# Mutating a minibinder against ribosomal protein eL27

The target is large ribosomal subunit protein eL27 from Portuninae.

Target sequence: MVKVYKPGRVVILLTGKQAGKKAIVIKSNDEGTQDRPYEHGLVAGIERYPRKVTKSMSKKKIARRSKIKPFVRIVNLKHVMPTRYTATDIVFDKVEINKEILKDPARRKKARRMVKAKLEERYKSGKNRWLFQKLRF

Starting binder sequence: GKKKKKEKLLARRLTLQALKMYLKSIVDPLMDFEERREKGDGDDDEDDEKNRRLRQMFRQFMREYRKFDKEEDRLEEEERRRRRHS

Structure prediction before any mutation:
Amino acid sequence: MVKVYKPGRVVILLTGKQAGKKAIVIKSNDEGTQDRPYEHGLVAGIERYPRKVTKSMSKKKIARRSKIKPFVRIVNLKHVMPTRYTATDIVFDKVEINKEILKDPARRKKARRMVKAKLEERYKSGKNRWLFQKLRF
Amino acid sequence: GKKKKKEKLLARRLTLQALKMYLKSIVDPLMDFEERREKGDGDDDEDDEKNRRLRQMFRQFMREYRKFDKEEDRLEEEERRRRRHS
């Protein structure tokens, strides 16, 4: 079997603040590391999904409703469910978005802004609409 | 007893694997539906009803999983207490 949590794999978080939300694997450590001796992964996902828009709305209203609140965090892979979907066409800058920068609040905030920009660009292009739909109503 | 409790923990780990497989059986069709919608096909009433049912099942699953996760936390806390007394 090919690596389940390969970069680009779309997963559903099962626990925590973002339970039920979709995320994309950036990097996984399937065998653990010295500081985290369990399978874990760095993921980027959507905490607040874009709201519905219509053609009758003003451009300003459409822009407000098209905003995405991202998250970037390390997760225990035991508590995620992998989907069959991948988003390998959404490429994250691993120099600015990695495990080590999450220890620094300022760099973490920058990483979150970069993830937000990538996700919003993808959403506005109209591709991968399944990624931007909530699983719960 | 001690043996009974160990068997219970093993059963819960197998349950976690089964829960993930069940969730996958809900999520994959939901995501497939959204992918097909991108192609401009008109929605059937039957497709809409299936989608609504699957979303209800997803909500129910997340509620039950929260209960499962809370029980895992309780068992871990109980184990921690026993270690302090030994």

Every structure and outcome described here is computed, not measured.

## V27->H + M31->S

Q: What is the predicted effect of V27->H + M31->S, both in the binder's first helix, on complex formation?

A: Complex formation is predicted to be strongly disfavoured, so the starting design remains the current lead. V27 rests against target I12 and M81, and M31 against target T83, Y85 and W130. Polar replacements probably suit these largely hydrophobic contacts poorly, but the variant has no reliable placement to inspect.

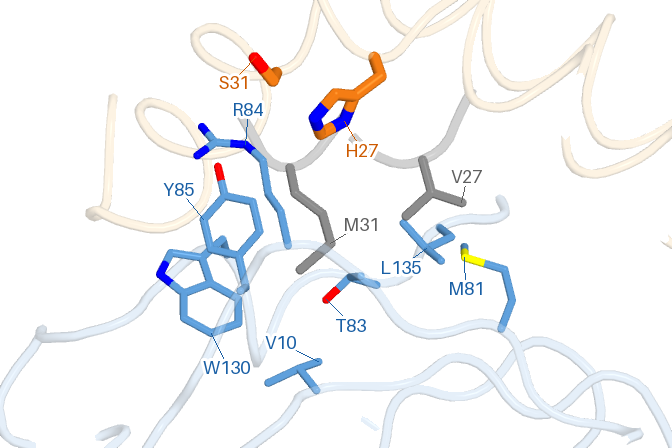
V27->H + M31->S overlaid on the earlier pose, with old side chains gray, new ones orange, and target residues including M81, Y85 and W130 blue. Dashes in these pictures mark polar contacts in a single prediction; the text goes by what most predictions agree on, which may be fewer bonds.

## D32->N + F61->L

Q: Might D32->N + F61->L make this a weaker binder?

A: Yes, it is predicted to be weaker, and is dropped. In the first helix, D32 forms a salt bridge with target R84 and hydrogen bonds with Y85. F61, in the second, has no consistent target contact. The variant's position is uncertain, but neutral asparagine cannot keep a salt bridge, which may explain the decline.

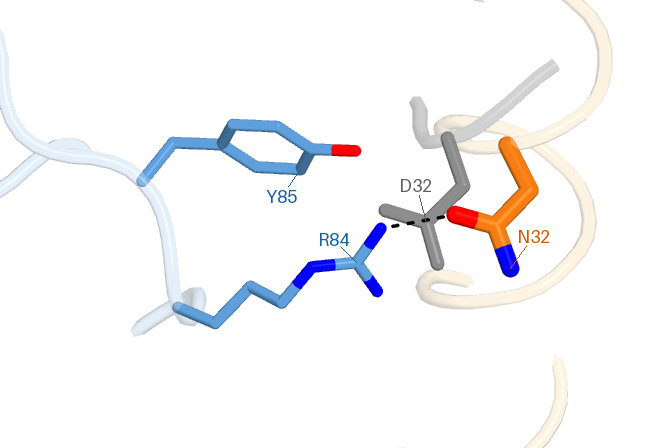
D32->N beside target R84 and Y85.

## E34->Q + M62->F

Q: Suppose the budget covers only variants that improve predicted binding. Does E34->Q + M62->F qualify?

A: It qualifies; predicted binding rises, and this becomes the current lead. In the second helix, F62 keeps methionine's contacts with target L14 and A19 and adds G20, where the absence of a side chain may leave room for a ring. In the first, Q34 keeps target Q133 but loses W130. Binder D28 gains a salt bridge with target R84, while D32 loses its hydrogen bonds to Y85. Either mutation could be responsible.

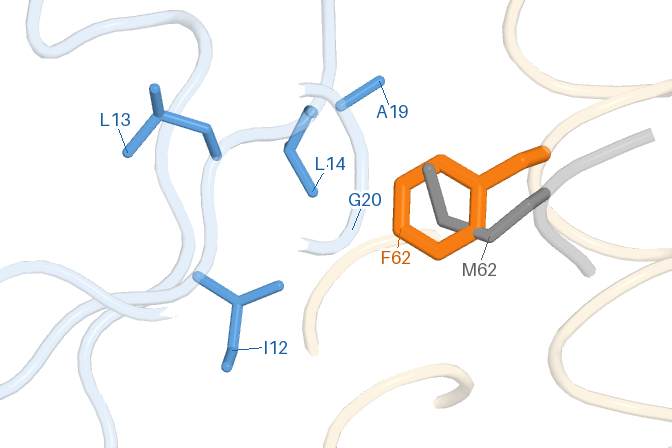
M62->F with target L14, A19 and G20.

## D28->V + E35->D

Q: How should two first-helix mutations, D28->V + E35->D, affect complex formation?

A: It is predicted to be heavily disfavoured, and neither is kept. Valine gives up D28's salt bridge and only grazes target R84. The shorter D35 picks up a salt bridge with R84 and still hydrogen-bonds to target Y85, but no longer packs against it. Moving the charge pair along the helix apparently does not compensate.

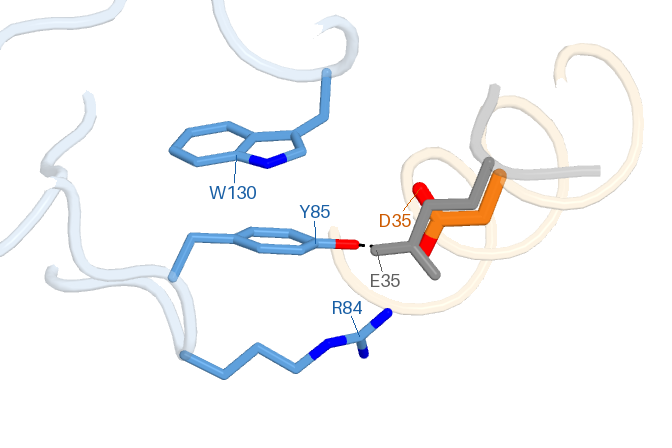
E35->D with target R84, Y85 and W130.

## V27->I + E35->P

Q: Would V27->I + E35->P weaken binding?

A: Yes, predicted binding is far weaker, and the current lead stands. V27 touches target M81, while E35 packs against and hydrogen-bonds to target Y85. Proline cannot supply that bond and tends to disrupt helices, making it a natural suspect. With no dependable model of the complex, however, isoleucine cannot be cleared.

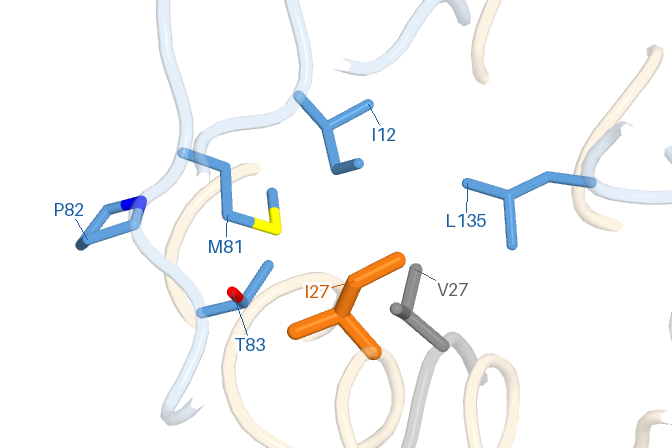
V27->I with target I12, M81 and T83.

## D28->I + E38->K

Q: If only predicted gains are funded, does D28->I + E38->K make the cut?

A: It does not; predicted binding falls sharply. In the current lead's first helix, D28 pairs with target R84 and E38 lies against target R129. Both acids disappear from beside arginines, which plausibly costs favourable electrostatics, though the variant cannot be placed with confidence. Both hydrophobic replacements of D28 have now accompanied large losses.

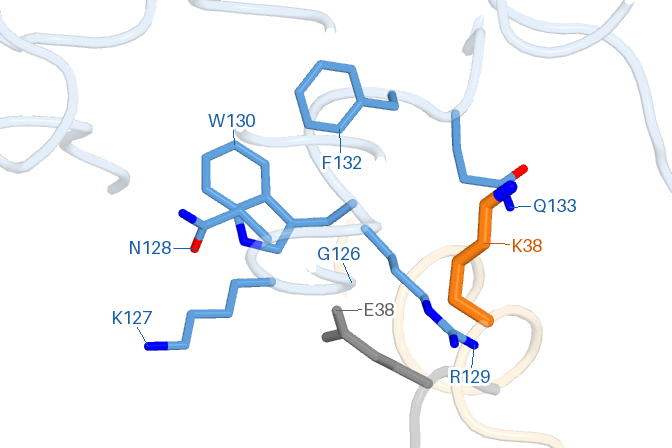
E38->K overlaid on the earlier pose, near target R129, W130 and Q133.

## L23->M + F58->E

Q: What do you predict for complex formation with L23->M + F58->E?

A: It is predicted to be much less favourable, so both are discarded. L23, in the first helix, contacts target M81. F58, in the second, lies against target G20, L135 and R136. Trading an aromatic ring for a charge beside leucine seems more disruptive than exchanging two hydrophobic residues, but no trustworthy pose emerges to check this.

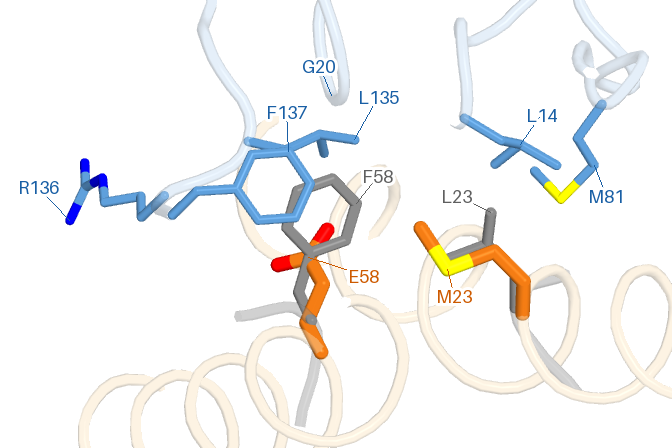
L23->M + F58->E with target G20, M81, L135 and R136.

## E38->L + R66->Q

Q: Could you tell me whether E38->L + R66->Q gives a weaker binder?

A: Not weaker; it is predicted to be stronger, and becomes the current lead. Where E38 packs only against target R129, leucine also reaches W130 and Q133, and its backbone hydrogen-bonds to R129. The tryptophan and arginine's carbon stem plausibly welcome a nonpolar neighbour. In the second helix, Q66 brushes target L14, whereas R66 has no lasting contact. The pair succeeds even though D28 loses its salt bridge with target R84.

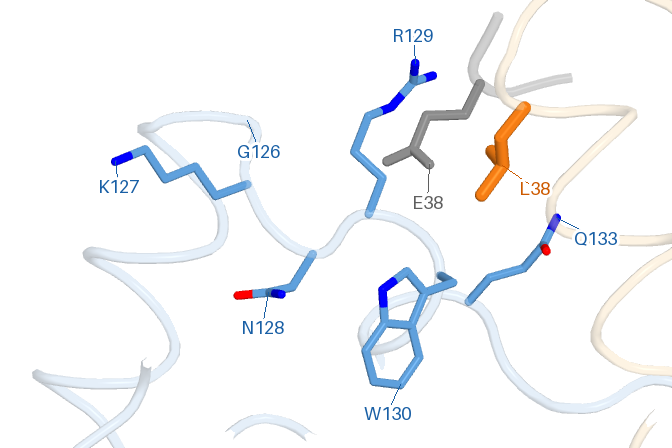
E38->L with target R129, W130 and Q133.

## D32->E + Q34->M

Q: Does D32->E + Q34->M, in the first helix, earn a place in a budget reserved for improvements?

A: No; predicted binding goes down, and the pair is left behind. In the current lead, D32 again hydrogen-bonds to target Y85. The longer E32 keeps the R84 salt bridge but loses those bonds. M34 packs against target W130, Q133 and L135, but forfeits glutamine's hydrogen bonds to Q133 and the backbone of K134 and R136. Nonpolar contact seems a poor substitute for that network.

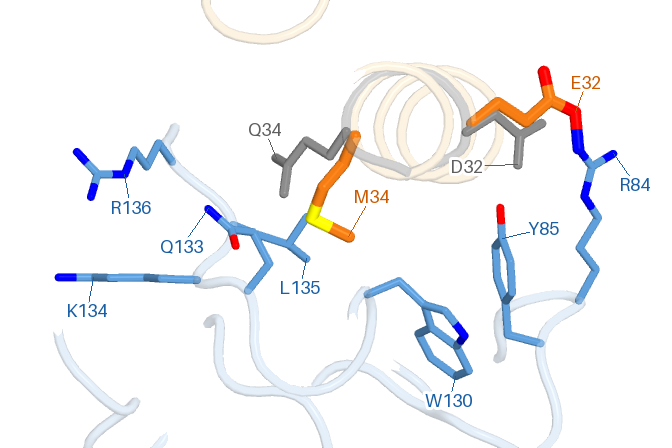
D32->E + Q34->M with target R84, Y85 and Q133 through R136.

## V27->Y + R59->I

Q: What should V27->Y + R59->I do to complex formation?

A: The prediction is strongly unfavourable, so the current lead is unchanged. Y27 adds target I12 to valine's contacts with M81 and T83, but neighbouring binder residues L23 and D28 lose contacts, suggesting that the ring crowds the interface. In the second helix, I59 still touches target F137 but cannot make arginine's hydrogen bond to its backbone.

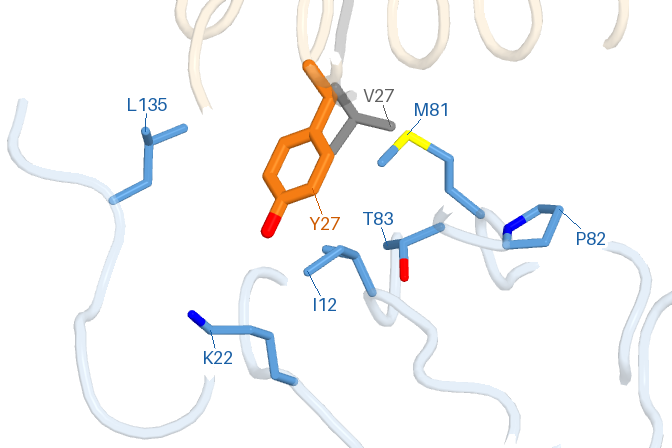
V27->Y with target I12, M81 and T83.

## K24->E + L38->R

Q: Is a binder carrying K24->E + L38->R in its first helix any weaker?

A: Not weaker, just about equivalent in the prediction, and it is not adopted. E24 touches target M81 and P82 as lysine does, suggesting that charge matters little there. R38 loses contact with target W130 and sits near the like-charged R129. These contacts do not explain the unchanged result, but they show that a positive residue at 38 can be tolerated.

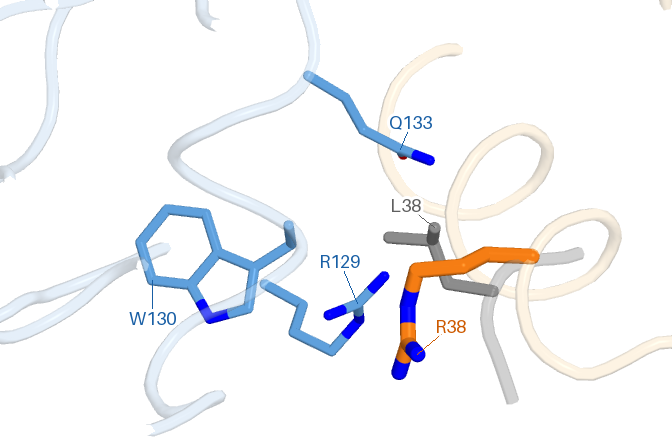
L38->R with target R129, W130 and Q133.

## V27->I + R59->M

Q: With money only for better binders, would you order V27->I + R59->M?

A: No; predicted binding declines, and the current lead stays. I27 adds target I12 and L135 to valine's contacts, yet binder Q34 loses hydrogen bonds to target Q133 and R136. M59 keeps contact with target F137 but lacks arginine's backbone hydrogen bond. Every enlargement of V27 has fared poorly, although always alongside another mutation.

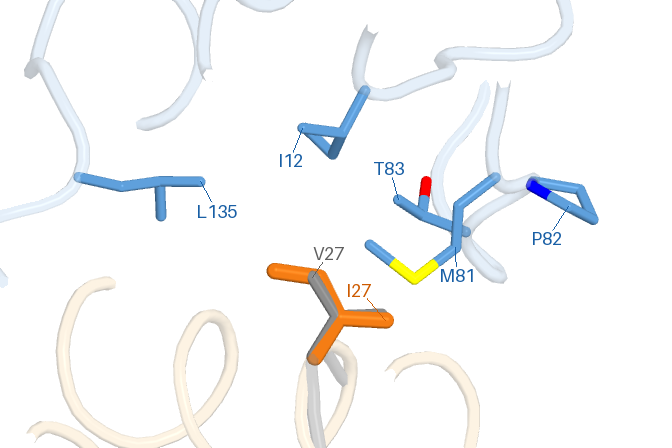
V27->I with target I12, M81, T83 and L135.

## K24->I + D69->H

Q: What is your forecast for complex formation with K24->I + D69->H?

A: It is predicted to be favoured, and this variant becomes the current lead. I24 keeps lysine's contacts with target M81 and P82, offering these nonpolar residues a fully nonpolar partner. In the second helix, H69 retains aspartate's contact with target T15 and adds H79, which binder Y65 now packs against too. Better packing at either site could account for the gain.

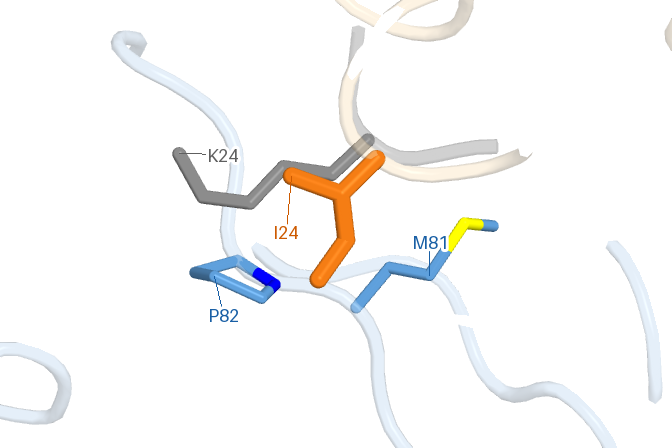
K24->I with target M81 and P82.

## R37->E + R55->Q

Q: Might R37->E + R55->Q cost any binding strength?

A: It is predicted to be roughly equivalent, so the current lead is retained. In the first helix, R37 has no regular target partner, whereas E37 forms a salt bridge with target R136. In the second, Q55 keeps arginine's contact with target F137 and adds R136. The additions bring no clear benefit, perhaps because water competes for these polar groups.

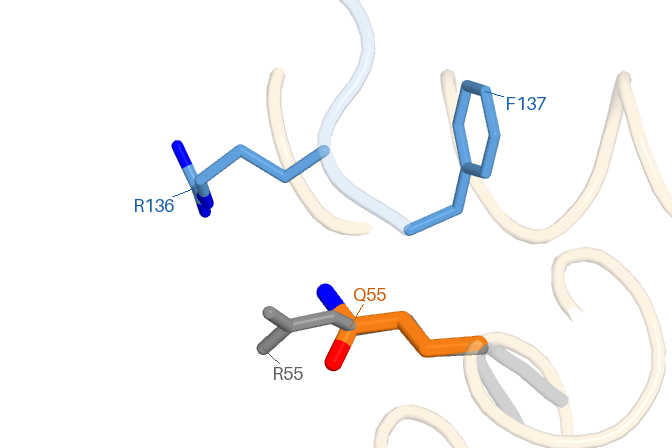
R55->Q with target R136 and F137.

## L16->R + M31->I

Q: Under the same improvements-only budget, does L16->R + M31->I qualify?

A: It does not; predicted binding is about flat. Both sit in the first helix. L16 makes no stable contact in the current lead, while R16 reaches target H79. I31 holds target T83 and Y85 but loses methionine's contact with W130. The changes may offset each other, or position 31 may simply accept another sizeable hydrophobic residue.

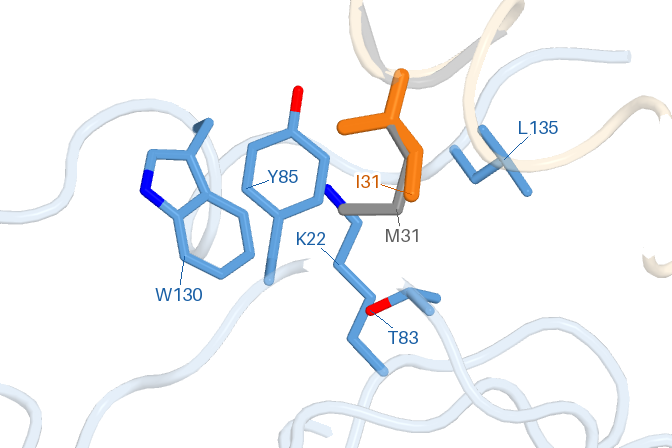
M31->I with target T83, Y85 and W130.

## M31->D + F62->Q

Q: How would you expect complex formation to respond to M31->D + F62->Q?

A: It is predicted to be severely disfavoured, and neither mutation is carried forward. M31 lies against target T83, Y85 and W130, and F62 against target L14, A19, G20 and F137. No credible docked arrangement results. Polar replacements probably undermine the hydrophobic packing of both helices, consistent with the earlier loss when position 31 is serine.

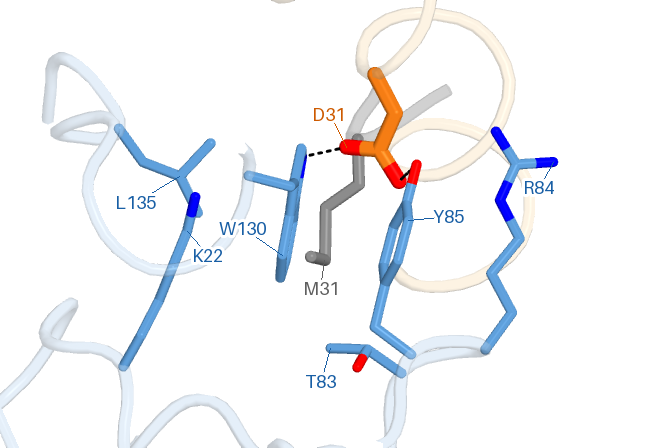
M31->D with target T83, Y85 and W130.

## K20->H + F62->L

Q: Does K20->H + F62->L leave the binder weaker?

A: Yes, much weaker in the prediction, so it is set aside. In the first helix, K20 touches target L14 and hydrogen-bonds to the backbone of L77, K78 and V80. Histidine, lacking lysine's reach and ammonium group, keeps none of this. L62 retains target L14 and gains R136, but loses A19, G20 and F137. Both losses may contribute.

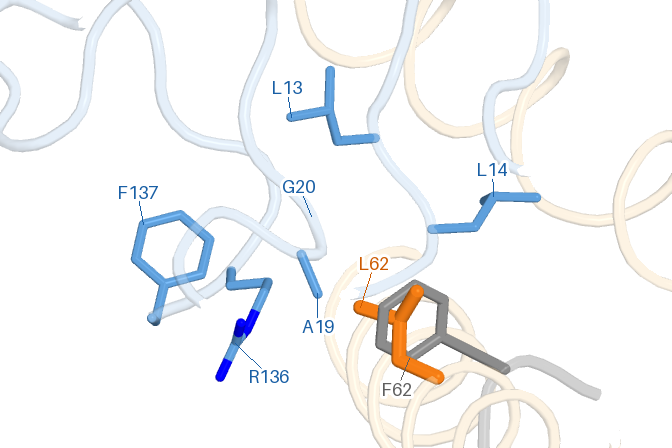
F62->L with target L14, A19, G20, R136 and F137.

## What this target wants from a binder

The best design carries K24->I + E34->Q + E38->L + M62->F + R66->Q + D69->H. Its predicted binding is far better than that of the starting design, and its interface is modelled with confidence.

Final binder sequence: GKKKKKEKLLARRLTLQALKMYLISIVDPLMDFQERRLKGDGDDDEDDEKNRRLRQMFRQFFREYQKFHKEEDRLEEEERRRRRHS

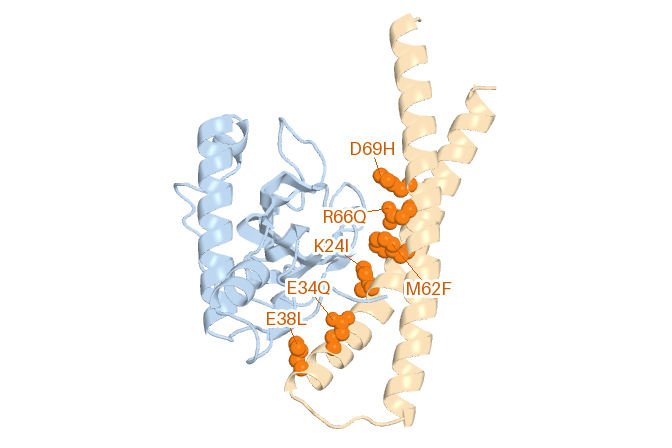
The final complex, with the target pale blue, the binder pale orange and side chains that differ from the start as orange spheres.

Because mutations come in pairs, preferences at single positions are inferences. The predictions favour hydrophobic packing from both helices. In the first, L23, I24 and a compact V27 gather around target M81, methionine or isoleucine at 31 meets target Y85, and L38 reaches target W130. In the second, F58 covers target M81, L135 and F137, F62 covers target L14, A19 and G20, and Y65 and H69 meet target T15 and H79.

They also favour polar side chains of the right length: K20 for the target backbone at L77, K78 and V80, D28 and D32 beside target R84, E35 for target Y85, Q34 for target Q133 and the nearby backbone, and R59 for the backbone of target F137.

The predictions argue against polar residues at 31, 58 or 62, larger ones at 27, hydrophobic ones at 28 or 59, proline at 35, and replacing K20 or D32. Extra contacts offer little predicted benefit when established packing or hydrogen bonds are lost in exchange.